Designing a minibinder against a DUF86 domain-containing protein

The starting design is an 83-residue helical minibinder that rests mainly through its fifth helix on a DUF86 domain-containing protein from Acidobacteriota. None of these binders has been made or tested; all structures and binding effects are predictions.

Target: MKKPNDVDRLHHILDAIAKLEKYLKDFDFQKFQSDELTIDAVVRNVEIIGEAITCLDRGLKAKYPKIEWQFATAMRNRLIHGYFDVDAKIVWNTTQNDLPRLKAEVKEILEDLS

Starting design: MRRRPTRAEKLEVLRGERMRSLTEQASPEIADLYYRLARALEDNAPAEEVLAIADEMIDAVKASEDGGIYSIIFYVDYVKDNL

The predicted pose of the binder on its target:
Amino acid sequence: MKKPNDVDRLHHILDAIAKLEKYLKDFDFQKFQSDELTIDAVVRNVEIIGEAITCLDRGLKAKYPKIEWQFATAMRNRLIHGYFDVDAKIVWNTTQNDLPRLKAEVKEILEDLS
Amino acid sequence: MRRRPTRAEKLEVLRGERMRSLTEQASPEIADLYYRLARALEDNAPAEEVLAIADEMIDAVKASEDGGIYSIIFYVDYVKDNL
């Protein structure tokens, strides 16, 4: 039985982002805010992303100090803590303005580790 | 990622490049709250004072019609954590 290592976790992050991109294809905000099921699916994948980042090795994170690792934890905590009062604007902003940056950062790390 | 960030670490995040960029496009009210929050951390103000400024800032960001600055909320959440 194999525990996830850092490379596995980085791929889990990319997989979760890819799912979010697929779910939101052809969405605008108006469609998103009224689609409770899609909102729940997006929030679930943001949870996966934040958990994977939390579990990444501290030494690995120290090599990338310009990556705002604490942002991912705060993002996850707000979205999960406010489950019953999820603000669709905040979730939408995350998918449009924050996750693309994180995706690029994770790809950079994977390239460095290859 | 640390379990219990210090006030100095929280201040460093607030003064980081992305947070500065977000506050530069925000309203004067949000910019004022940003500086007040940073000052309160720097001066080691009581946690309840820091929390009050942080909550006011989150409310101001939510009240804006500018979705481009909503990421500010996550930075403020980091400041609020484990005060």
């Amino acid at each position: 039985m194999k525990k996830p290592n850092d490379v596995d976790r980085l791929h889990h992050i990319l997989d979760a982002i890819a799912k979010l991109e697929k779910y939101l294809k052809d969405f605008d905000f108006q469609k998103f805010q009224s689609d409770e099921l899609t909102i729940d699916a997006v929030v679930r994948n943001v949870e996966i992303i934040g958990e994977a980042i939390t579990c990444l090795d501290r030494g690995l994170k120290a090599k990338y100090p310009k990556i705002e690792w604490q942002f991912a934890t705060a993002m996850r905590n707000r979205l999960i803590h406010g489950y019953f009062d999820v603000d669709a604007k905040i979730v939408w902003n995350t998918t449009q303005n924050d996750l693309p940056r994180l995706k690029a950062e994770v790809k950079e790390i994977l390239e460095d580790l290859s | 990622m640390r379990r219990r960030p210090t006030r100095a670490e929280k201040l460093e995040v607030l003064r980081g490049e992305r947070m500065r960029s977000l506050t530069e496009q925000a309203s004067p009210e949000i910019a004022d709250l940003y500086y007040r929050l940073a000052r309160a951390l720097e001066d080691n103000a009581p946690a309840e004072e820091v929390l009050a400024i942080a909550d006011e800032m989150i409310d101001a960001v939510k009240a804006s019609e500018d979705g481009g600055i909503y990421s500010i909320i996550f930075y403020v959440d980091y400041v609020k954590d484990n005060l």

On that helix, binder F74 lies among target F71, A74, M75, R78 and I90. Binder S71 hydrogen-bonds to target N93 and D98, and binder D77 forms a salt bridge with target R78. From the second helix, binder R18 pairs with target D98. Every substitution is made in the binder, on the running best.

Problem: What does Y70G do on the fifth helix?

Solution: It is predicted to weaken binding. The tyrosine packs against target K89 and N93, whereas the glycine design has no reliable pose. Losing the ring probably costs packing, and glycine may also loosen the helix.

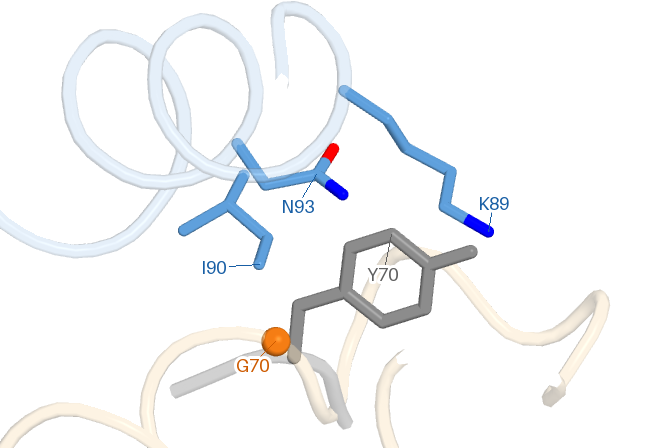
Y70G near target K89, I90 and N93, with the old side chain gray, the new one orange and target residues blue. Only one of the repeated predictions is pictured each time, with dashes for its possible hydrogen bonds; the text follows the consensus of the predictions, so the two can differ.

Problem: How does F74Y/Y75F fare on the same helix?

Solution: The pair is predicted to be neutral. Binder Y74 keeps the phenylalanine's packing and adds a hydrogen bond to target T94. Binder F75 loses a hydrogen bond to target E68 but still lies against target E68 and F71. Gain and loss may cancel, or both may matter little.

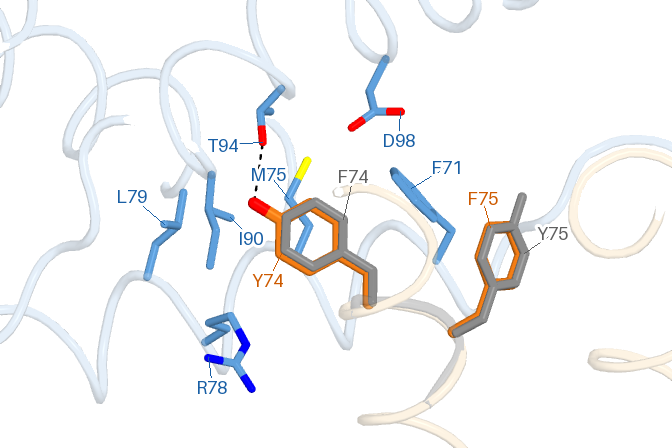
F74Y/Y75F with target F71, M75, R78, I90 and T94.

Problem: What if F74Y accompanies a loop substitution, as E65M/F74Y?

Solution: This is predicted to be deleterious. No dependable pose emerges, and binder E65 has no steady target contact to lose, so contacts cannot explain the result.

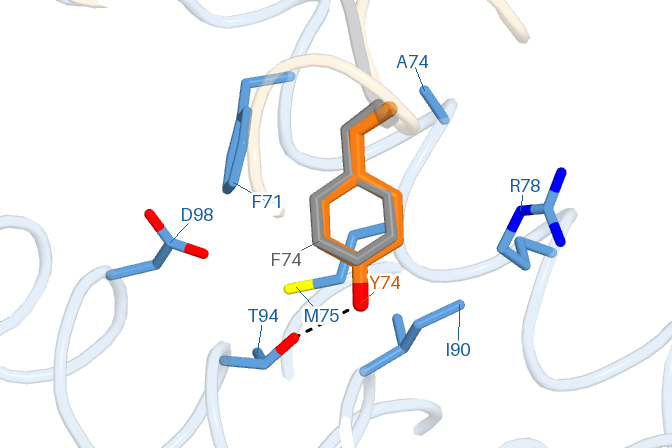
F74Y with target F71, A74, M75, R78 and I90.

Problem: What about V13R/Y78Q, on the first and fifth helices?

Solution: Binding is predicted to weaken greatly. Binder V13 and Y78 both pack against target Q70, and their replacements leave the pose uncertain. Flexible polar side chains may cover that spot poorly, though neither can be blamed alone.

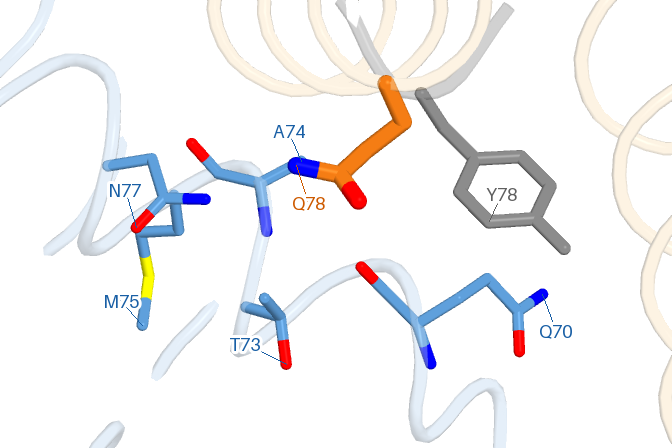
Y78Q, laid onto the earlier design's pose, near target Q70, T73 and A74.

Problem: What happens with G67L, in the loop before the fifth helix?

Solution: It is predicted to strengthen binding and joins the running best. The glycine only grazes target N93 and N97, while leucine packs against target F29 and K89. It probably buries nonpolar surface on the phenyl ring and the lysine's hydrocarbon stem.

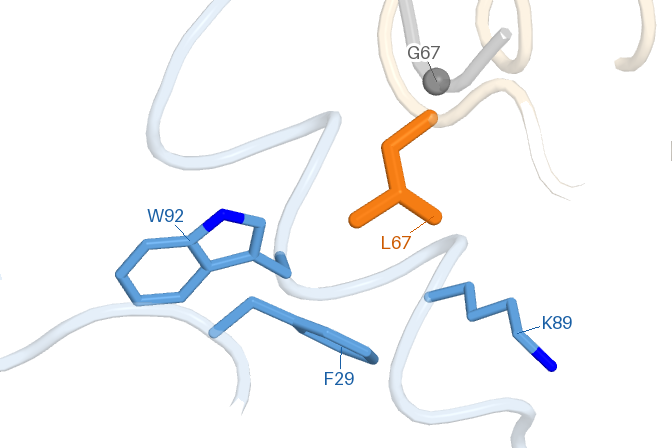
G67L with target F29, K89 and W92.

Problem: Does R2E/R3P matter, near the amino terminus?

Solution: The pair is predicted to be beneficial and is kept. Neither position touches the target steadily before or after, so contacts offer no explanation. Reduced positive charge or a stiffer tail might contribute.

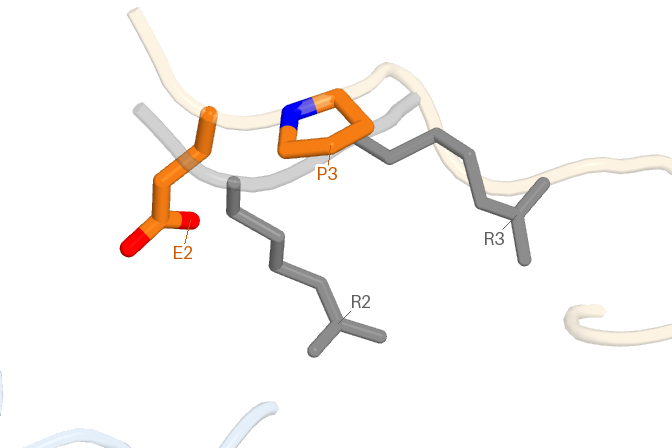
R2E/R3P, with no target residue close enough to draw.

Problem: How does the fifth helix take I73D/F74Y?

Solution: The predicted effect is strongly deleterious. Binder D73 trades isoleucine's packing on target R78 for a salt bridge, while binder D77 loses its own bridge to that arginine. Binder Y74 bonds to target T94 but leaves target A74, and binder R18 loses a hydrogen bond that the running best makes to the backbone of target N97. A charge beside nonpolar target I90 may be costly, but its effect is not isolated.

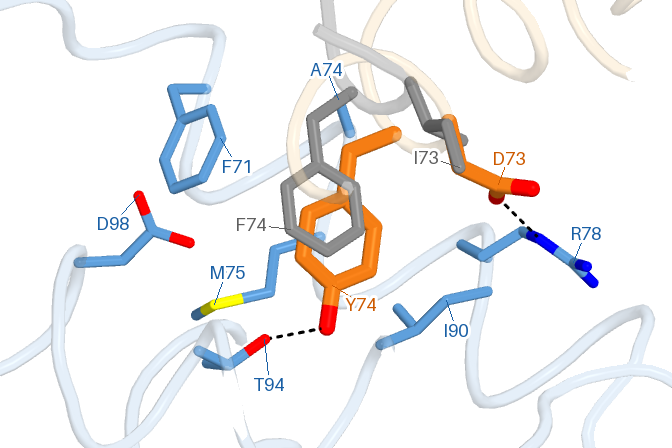
I73D/F74Y with target A74, R78, I90 and T94.

Problem: What does R18K do on the second helix?

Solution: It is predicted to weaken binding sharply. Arginine bridges to target D98, bonds to the backbone of target N97 and packs against target R101. Lysine retains only the unfavorable closeness to that positive R101. Arginine's broad, flat guanidinium group evidently offers more than charge.

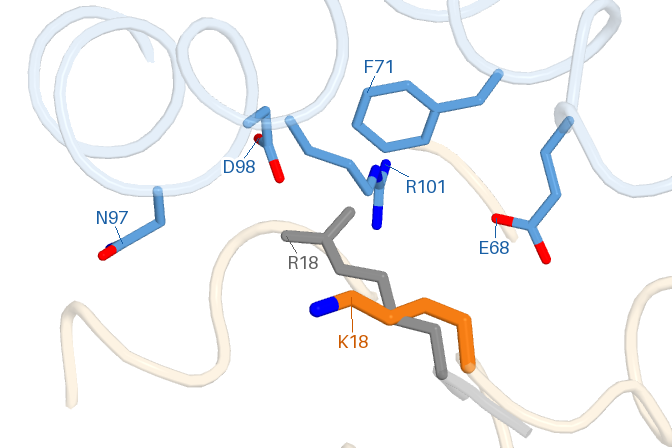
R18K with target N97, D98 and R101.

Problem: What follows from L67E/Y70P/F74Y?

Solution: Together they are predicted to be deleterious. Binder E67 gives up the packing on target F29 and K89, and binder P70 also loses target K89 and may strain the helix. Binder R18 loses its bond to target N97. New hydrogen bonds, from binder Y74 to target T94 and from the backbone of binder K62 and S64 to target K89, apparently fail to compensate.

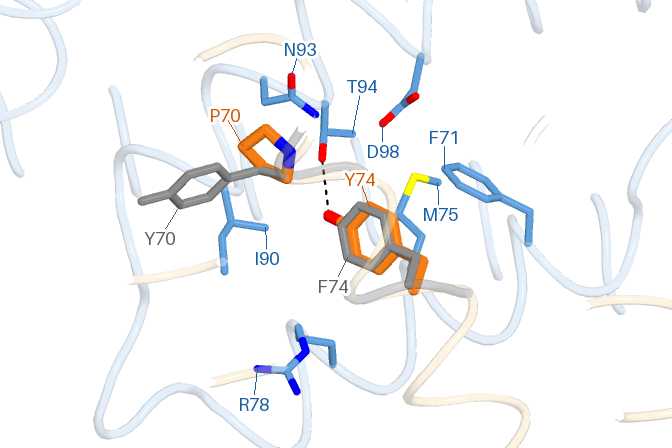
Y70P/F74Y with target F71, I90, N93 and T94.

Problem: What is the effect of Y70F?

Solution: It is predicted to be neutral, so tyrosine stays. Both rings pack against target K89, I90 and N93. Set beside the glycine result, this suggests that the ring matters and the hydroxyl is dispensable.

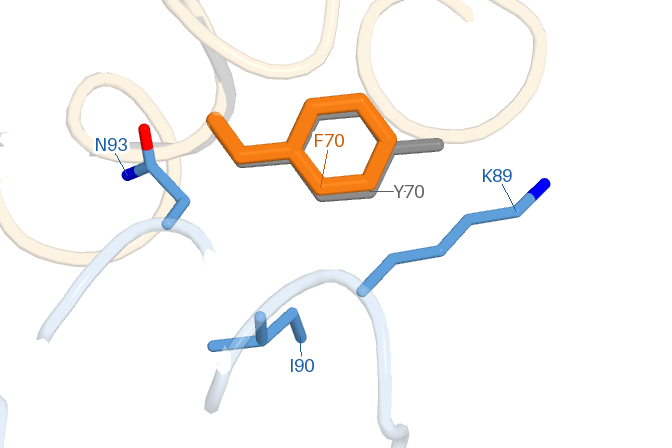
Y70F with target K89, I90 and N93.

Problem: Does E65D make a difference in the loop?

Solution: Predicted binding is essentially unchanged, and the design is set aside. The charge is conserved, and neither side chain holds a steady contact with the target.

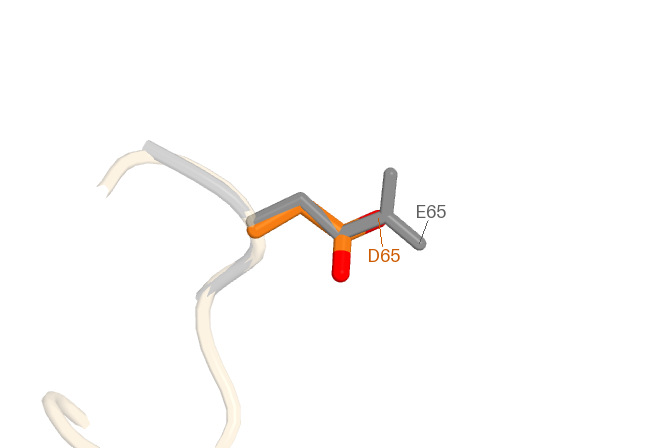
E65D, with no target residue within drawing distance.

Problem: How does Y75H fare on the fifth helix?

Solution: A large weakening of binding is predicted. Histidine keeps the hydrogen bond to target E68 but loses the packing on target F71. Binder S71 also loses that ring, and binder R18 its bond to target N97. Since phenylalanine was tolerated here alongside F74Y, covering target F71 seems more important than the hydrogen bond.

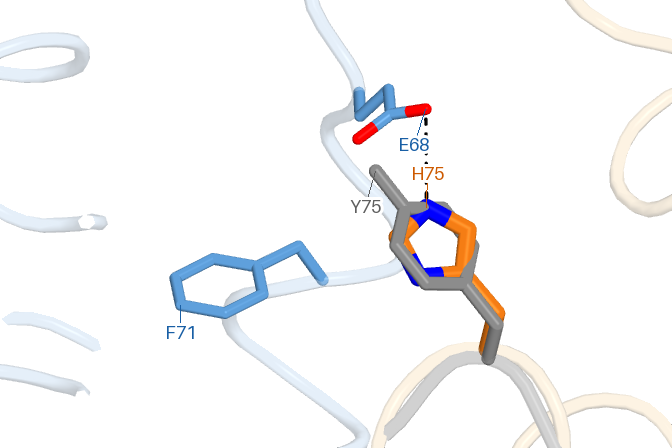
Y75H with target E68 and F71.

Problem: What comes of G68A/F74Y/D77G?

Solution: The combination is predicted to weaken binding. Binder A68, like glycine, only brushes target N93 and N97, and binder Y74 again bonds to target T94. Binder G77 forfeits the salt bridge to target R78, although binder D81 picks it up, and binder I73 stops packing on that arginine. These shifts, or glycine within the helix, could be responsible.

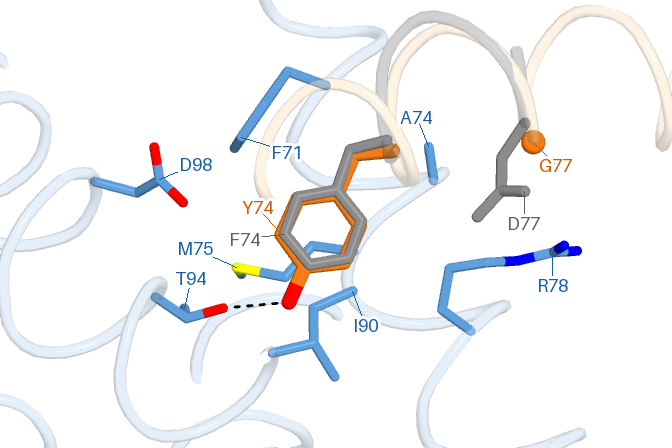
F74Y/D77G with target F71, R78, I90 and T94.

Problem: And V13S/E65D/F74I?

Solution: This design is predicted to be beneficial and becomes the running best. Binder S13 still packs on target Q70 and adds a hydrogen bond to it. Binder I74 keeps target F71, A74, M75 and R78 but leaves target I90, while binder I73 loses target R78. Binder D65 makes no steady contact and was neutral alone, so the gain probably comes from serine, isoleucine or both.

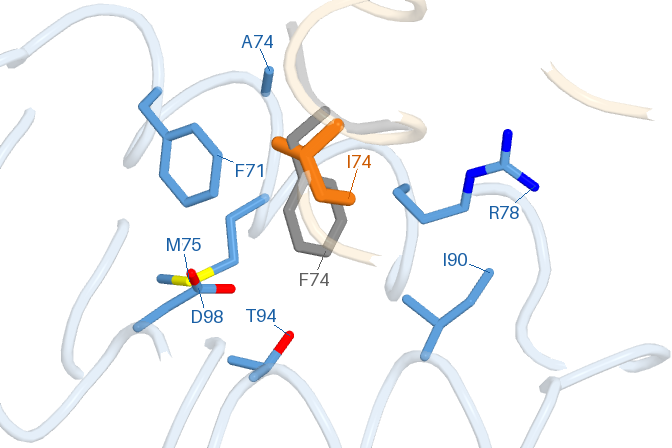
F74I with target F71, A74, M75, R78 and I90.

Problem: What does the loop substitution G16S do?

Solution: Its predicted effect is neutral, and it is not kept. Glycine hardly reaches target E68, whereas serine hydrogen-bonds to it. Such a bond may merely replace one with water.

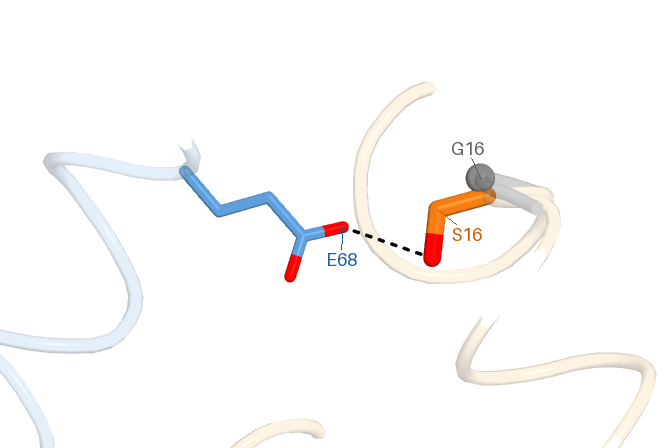
G16S with target E68.

Problem: What about P3I in the tail?

Solution: This too is predicted to be neutral, so proline remains. It just skims target R58, and isoleucine makes no steady contact, leaving little to gain or lose.

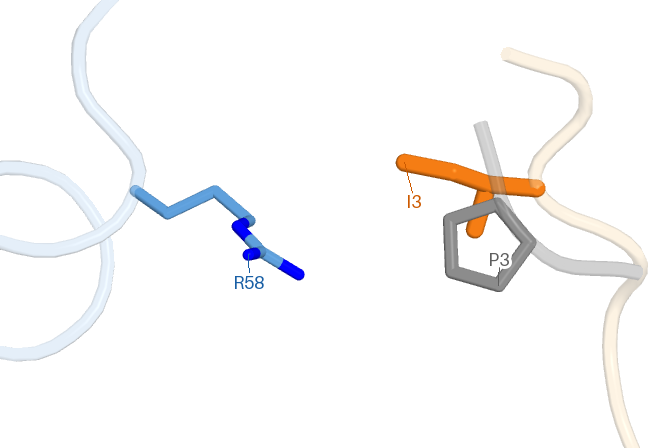
P3I near target R58.

The best design overall carries R2E/R3P/V13S/E65D/G67L/F74I. It has a confidently modelled interface and is predicted to bind far better than the start.

Final design: MEPRPTRAEKLESLRGERMRSLTEQASPEIADLYYRLARALEDNAPAEEVLAIADEMIDAVKASDDLGIYSIIIYVDYVKDNL

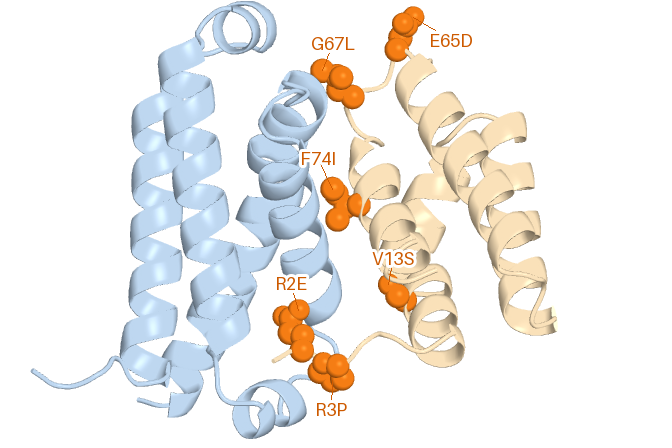
The final complex, with the target pale blue, the binder pale orange and side chains that differ from the start as orange spheres.

For this target, the predictions favor nonpolar packing from the binder's fifth helix and the loop before it: leucine at 67 against target F29 and K89, tyrosine or phenylalanine at 70, isoleucine at 73 on target I90, and a six-membered aromatic ring at 75 over target F71. Binder position 74 accepts isoleucine or phenylalanine, while tyrosine never appears in an improved design.

Around this core, they favor arginine at binder position 18, facing target N97, D98 and R101. The best design also holds binder S71 against target N93 and D98, binder D77 against target R78, and binder S13 and Y78 against target Q70, though none is tested in isolation. In the binder, the predictions argue against lysine at 18, histidine at 75 and glycine at 70 and, less certainly, against acidic residues at 67 or 73 and proline or glycine elsewhere in the edits to the fifth helix. An added hydrogen bond or salt bridge is no guarantee of better predicted binding, especially when packing is lost with it.